Mutational analysis of a minibinder against a Pseudoalteromonas DUF1367 family protein

The binder covered a surface of the target, a DUF1367 family protein from Pseudoalteromonas, made up of β-strands, their connecting loops and the side of a neighboring helix. All structures and outcomes were model predictions, and experiments might show different effects on binding.

Target sequence: MRTINGFMPVDEQDKEVARTVKVGDVVRCNLVRPRNIYFHKKYMSLLKMAFDHFTPKPIEHNGRTLIPLKNFDEFRKWVAVKAGYYEVIGYPDSSVRVRAKSIAFHKMEEDEFQGLYSRSIDALLQHVLSSYKSYDEVEETVNKVMNYA

Starting binder sequence: SREKIRKIAEVILNVIRNIEFADERIPPSEIKKKSGLEDVSESELRRLVRVIVKAFREHDAFTFNGKDVESVKGSGNGPLTLEEVMAFVDQ

Co-folded model of the target and the binder:
Amino acid sequence: MRTINGFMPVDEQDKEVARTVKVGDVVRCNLVRPRNIYFHKKYMSLLKMAFDHFTPKPIEHNGRTLIPLKNFDEFRKWVAVKAGYYEVIGYPDSSVRVRAKSIAFHKMEEDEFQGLYSRSIDALLQHVLSSYKSYDEVEETVNKVMNYA
Amino acid sequence: SREKIRKIAEVILNVIRNIEFADERIPPSEIKKKSGLEDVSESELRRLVRVIVKAFREHDAFTFNGKDVESVKGSGNGPLTLEEVMAFVDQ
Repeated sequence: MRTINGFMPVDEQDKEVARTVKVGDVVRCNLVRPRNIYFHKKYMSLLKMAFDHFTPKPIEHNGRTLIPLKNFDEFRKWVAVKAGYYEVIGYPDSSVRVRAKSIAFHKMEEDEFQGLYSRSIDALLQHVLSSYKSYDEVEETVNKVMNYA
Repeated sequence: SREKIRKIAEVILNVIRNIEFADERIPPSEIKKKSGLEDVSESELRRLVRVIVKAFREHDAFTFNGKDVESVKGSGNGPLTLEEVMAFVDQ
């Protein structure tokens, strides 16, 4: 948080980080406008809420039922691909790669973010959030989370 | 030809539609097999793939540049369709 006298920790978690930095230390930091921080926070809140509802399908292997581990970073990337945020890459051997696109929230305009957000909700409703009745219910839940954070 | 490009594009779109991992690489032998183009030479396959990758890149620049989003409006809320890919190929 920028103040007249410099930067101060905002909460108890920030205070713990600040204790690790000594007077005279040089650290790398990135300053971003609150709008871009809001996009990142809102999108991650959506993904974390959906991730909690995500239950991988059991796998049968040699008569055993196994439940695959879930990984948030892989889940986030999968949602990005389903929302249309992927890249197609060609190689000299004529192979083709499809991978999740890196999302640069600090470069997003409002309309671009709304597109990512809405398409991600649509994908999540189709594949993960079967207990939710509508797009609006998902968005209301995320907005409640954002109001407490 | 355009029909060969269409068949390969459909293979790539099916991979995207059914993706289980966020990063998948499709070898040229699989492209040929699934597209039914097993007789295509390596040089012709390279050319066809370059055309298709260019079309995906052009759609990506058009859709996510934030200034020209008319094709996004036309596609609704879904992922890129085969017809949308072919439209960029035909340009």

In the 91-residue starting binder, a short strand paired with the target strand around Val96 and Val98, while helices lay against the surrounding surface. Each step mutated the reference, meaning the best design up to that point, and was compared with it.

In step 1, Arg17 to Lys and Glu20 to Ala were together predicted to be neutral. Residue 17, in the binder's first helix, hydrogen-bonded to target Lys82 through its backbone, which lysine did equally well. Loop residue 20 only grazed target Trp78 in either form. The starting design remained the reference.

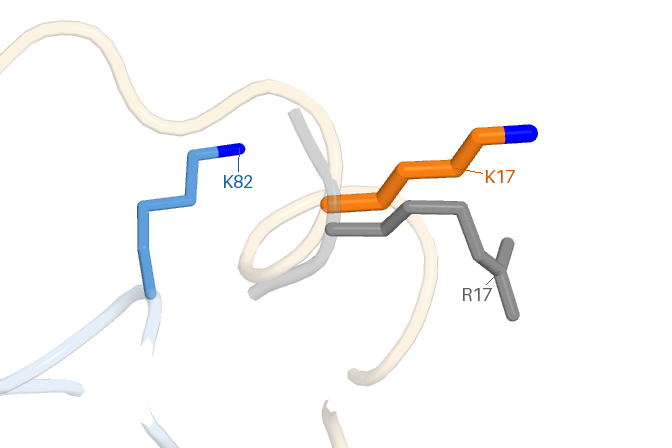
Arg17 to Lys beside target Lys82, with the old side chain in gray, the new one in orange and target residues in blue. Dashes in these pictures mark polar contacts in a single prediction; the text follows the consensus of the predictions, so the two can differ.

Step 2 combined Glu24 to Ala with Asp60 to Glu, and the calculation showed no clear preference. Strand residue 24 kept its backbone hydrogen bond with target Val98, a bond that needs no particular side chain. In the third helix, the longer Glu60 rested against target Lys101 without the salt bridge that aspartate had made. Neither mutation was retained.

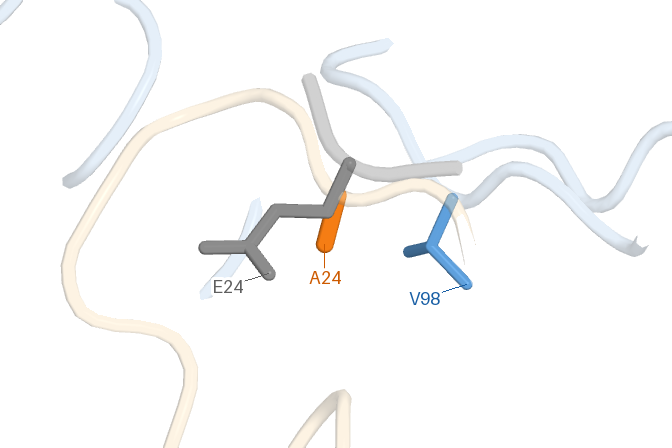
Glu24 to Ala beside target Val98.

Ile26 to Tyr and Arg46 to Tyr, in step 3, brought neither a predicted gain nor a loss. Strand residue 26 stayed paired with target Val96. In the third helix, Tyr46 replaced arginine's hydrogen bond to the backbone of target Pro92 with packing against that proline, while its own backbone still bonded to target Ser94. The new packing may have offset the lost bond. The reference was unchanged.

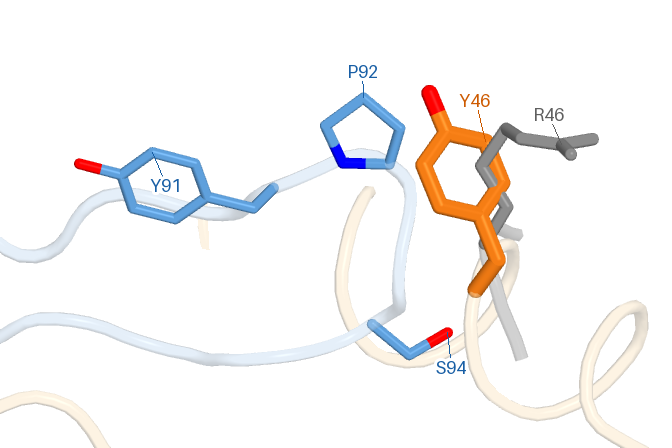
Arg46 to Tyr with target Tyr91, Pro92 and Ser94.

Step 4 introduced Asn18 to Gln and Asp23 to Tyr, a pair disfavored by the calculation. Gln18, in the first helix, gained a backbone hydrogen bond to target Lys82. Strand residue Asp23 had formed a salt bridge with target Arg97 and lain against Arg99, whereas tyrosine turned toward target Lys77 and Trp78, bonding to their backbone. Binder Ala22 also lost its backbone pairing with target Ala100. Losing the salt bridge and this pairing plausibly outweighed the new contacts, although neither mutation was tested alone. Both were discarded.

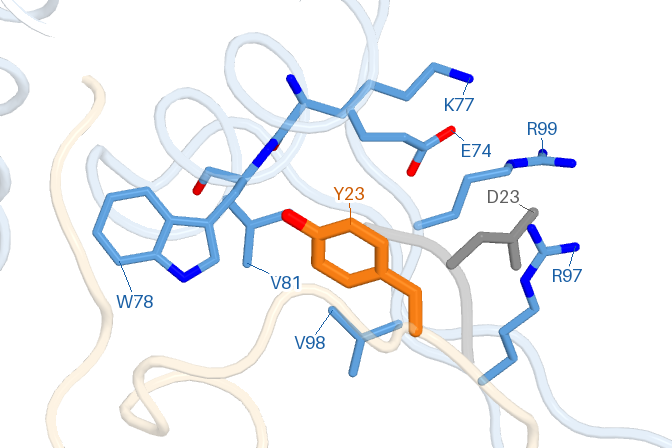
Asp23 to Tyr among target Lys77, Trp78, Arg97 and Arg99.

In step 5, Ile16 to Met was predicted to be deleterious and was dropped. Both side chains packed from the first helix against target Tyr86 and Val98. Elsewhere, however, binder Arg46 lost its hydrogen bond to target Ser94, and binder Val49 lost contact with target Val96. The longer, more flexible methionine may have seated the binder less snugly than the branched isoleucine.

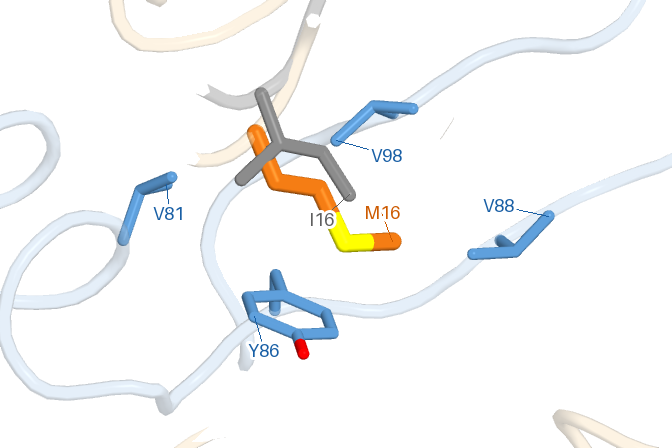
Ile16 to Met among target Val81, Tyr86, Val88 and Val98.

Ala22 to Gly, in step 6, was predicted to be beneficial and gave a new reference. This residue, in the loop just before the binder's strand, gave up its packing against target Lys77 but kept its backbone hydrogen bond with target Ala100. No added contact explained the gain. Glycine can adopt backbone angles that are unfavorable for alanine, so it may have eased the turn into the strand.

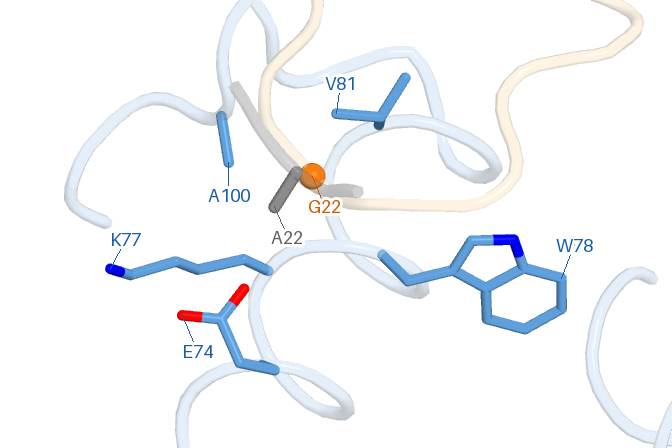
Ala22 to Gly near target Lys77, Trp78 and Ala100.

Step 7 added Phe21 to Ala and Asp23 to Glu, and the calculation favored the result. Loop residue 21 had only marginal contact with target Trp78 before and after, so the ring had apparently offered little to the interface. Glu23 kept the salt bridge to target Arg97 and now packed against that arginine as well as Arg99. Its extra methylene may have improved the fit to these long basic side chains, but the credit could not be divided between the mutations. Both joined Gly22 in the reference.

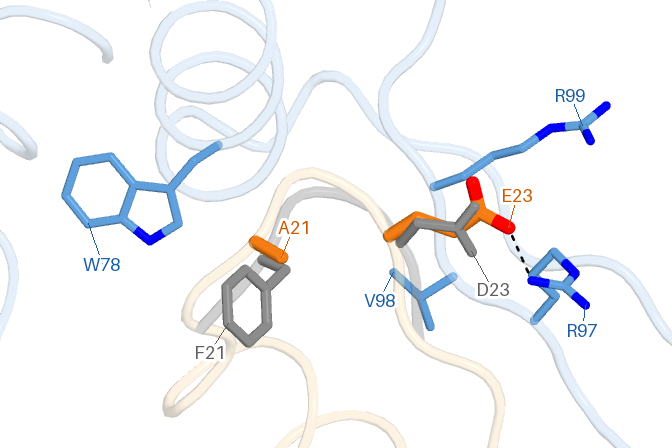
Asp23 to Glu and Phe21 to Ala with target Trp78, Arg97 and Arg99.

In step 8, Asn18 to Leu together with Gly22 to Ala produced a large predicted loss. Asn18 had been barely in reach of target Lys82, and Gly22 had paired with target Ala100. The variant could not be placed reliably on the target, so its contacts offered no explanation. Since the starting design had accommodated Ala22, the hydrophobic Leu18 or the combination may have been responsible. The reference was kept.

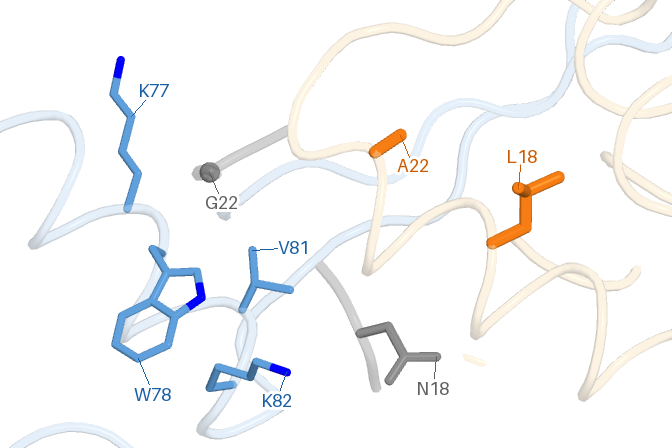
Gly22 to Ala and Asn18 to Leu near target Lys77, Trp78, Val81 and Lys82, with the variant laid onto the earlier design's pose.

The calculation disfavored Leu80 to Pro in step 9. Proline, in a loop near the binder's C terminus, packed against target Tyr86, which leucine had only brushed. Binder Ile12 and Val53 gained contacts along target Val88 to Gly90, but binder Val49 left target Val96. The rigid proline may have shifted how the helices sat, and the added contacts brought no net benefit. Leu80 was kept.

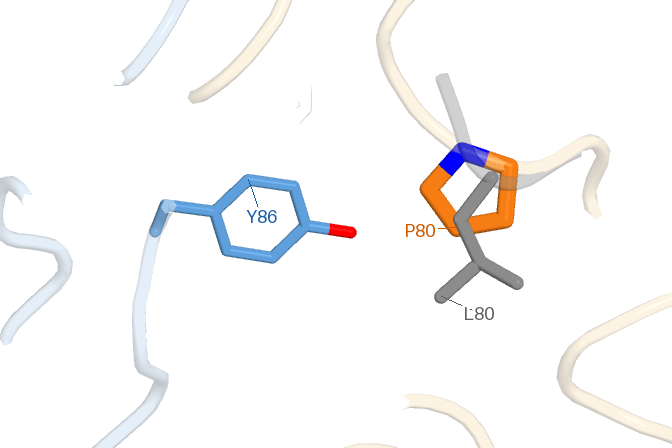
Leu80 to Pro beside target Tyr86.

Step 10, Arg57 to Asn, was predicted to be neutral. Arginine, in the third helix, had no persistent partner on the target, whereas asparagine hydrogen-bonded to the backbone of target Val88. Binder Val53 and Phe62 also gained packing. An exposed hydrogen bond largely replaces one to water, which may be why little changed. The mutation was not adopted.

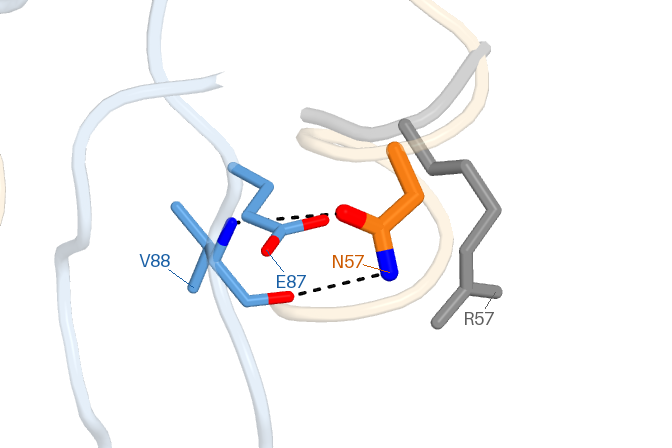
Arg57 to Asn beside target Glu87 and Val88.

Thr63 to Leu, in step 11, left the prediction essentially unchanged. Threonine, also in the third helix, had made no lasting contact with the target, and leucine only just reached target Arg119. The position was probably too peripheral for a larger hydrophobic group to matter, and Thr63 stayed.

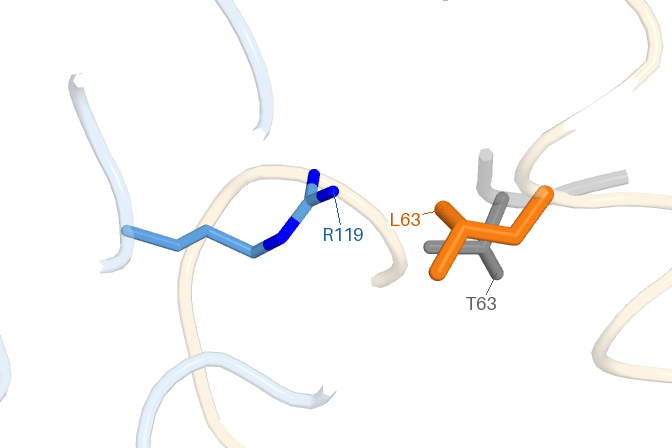
Thr63 to Leu near target Arg119.

In step 12, Glu23 to Trp was strongly disfavored by the calculation and was rejected. Tryptophan packed against target Lys77 and Arg99 and made a backbone hydrogen bond to Arg97, but the salt bridge to Arg97 was gone. Binder Arg25 also drew away from that arginine. This single mutation echoed the tyrosine of step 4, suggesting that this basic patch suited a carboxylate much better than a bulky, uncharged ring.

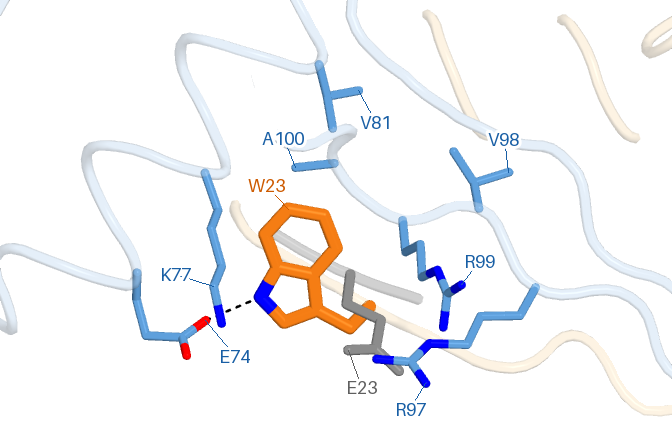
Glu23 to Trp among target Lys77, Arg97, Arg99 and Ala100.

Step 13 paired Phe56 to Leu with Asp60 to Thr, for a predicted loss. In the third helix, Leu56 still packed against target Val88 but no longer reached Tyr86, and the uncharged Thr60 could not form a salt bridge with target Lys101. Binder Val49 again lost target Val96. Because the Lys101 bridge had been lost without a clear penalty in step 2, the combined weakening was a more plausible cause than that loss alone. Neither mutation was kept.

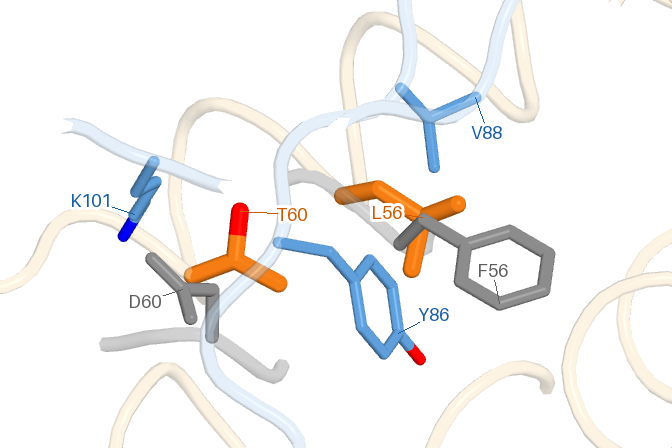
Phe56 to Leu and Asp60 to Thr with target Tyr86, Val88 and Lys101.

Arg25 to Phe and Arg57 to Asn were jointly predicted to be neutral in step 14. Strand residue Arg25 had formed a salt bridge with target Asp93 but also lain close to the like-charged target Arg97. Phenylalanine removed both the attraction and the repulsion and packed against target Tyr91, Ser95 and Arg97, changes that may have balanced out. Asn57 this time only skimmed target Val88. Binder Val49 lost target Val96 here too, so that loss did not always accompany a penalty. The reference stood.

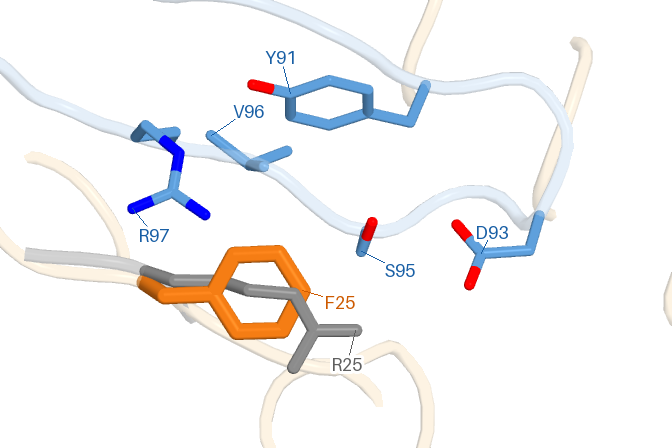
Arg25 to Phe among target Tyr91, Asp93, Ser95 and Arg97.

In step 15, Glu24 to Val with Phe56 to Ala was neither favored nor disfavored by the calculation. Valine, which suits β-strands, kept the backbone bond with target Val98 and added packing against it. Ala56 touched target Val88 but lost Tyr86, while binder Pro79 and Leu80 gained contacts with target Gly84 and Tyr86, respectively. These gains may have compensated for the missing ring, which was evidently not indispensable. The pair was not carried forward.

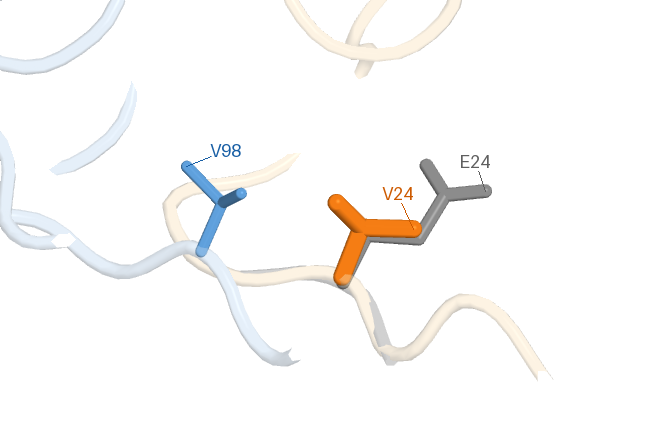
Edge-strand mutation Glu24 to Val beside target Val98.

Step 16 combined Arg25 to Lys with Leu45 to Val and was predicted to be strongly deleterious. Lys25 lay against target Tyr91 and Ser95 but lost the Asp93 salt bridge, and the shorter Val45, in the third helix, no longer reached target Ser94. Binder Gly22 and Glu24 also lost their backbone bonds with target Ala100 and Val98. As step 14 had tolerated loss of the salt bridge, the disrupted strand pairing was the likelier cause, though it could not be traced to either mutation. Both were discarded.

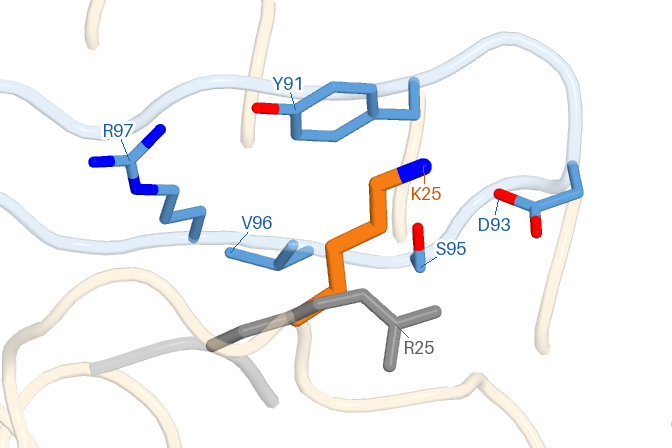
Arg25 to Lys among target Tyr91, Asp93, Ser95 and Arg97.

The best design overall was the reference from step 7, carrying Phe21 to Ala, Ala22 to Gly and Asp23 to Glu. The calculation favored it over the starting design, and its interface was modelled with confidence.

Final binder sequence: SREKIRKIAEVILNVIRNIEAGEERIPPSEIKKKSGLEDVSESELRRLVRVIVKAFREHDAFTFNGKDVESVKGSGNGPLTLEEVMAFVDQ

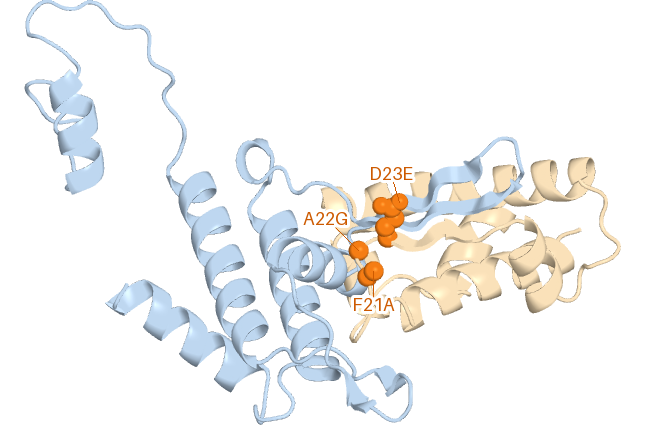
The final complex, with the target in pale blue, the binder in pale orange and the side chains that differ from the start as orange spheres.

Overall, the predictions favored a binder whose residues 22, 24 and 26 paired through their backbone with target Ala100, Val98 and Val96. Side chains at 24 and 26 could vary, while glycine was preferred over alanine at 22. Position 23 called for an acidic residue facing target Arg97 and Arg99, with glutamate, alongside Ala21, in the best design. Around the strand, hydrophobic binder residues covered the target: Ile16, preferred over methionine, on Tyr86 and Val98; Ile12, Ile31 and Val49 on Val96; and Val53 and Phe56 on Val88. Position 25 accepted arginine or phenylalanine, and new contacts at 57 and 63 gave no predicted benefit.

The predictions argued against aromatic residues at 23, proline at 80 and changes that disturbed the strand pairing. They also disfavored Leu18 with Ala22, Leu56 with Thr60, and Lys25 with Val45, in each case as a pair.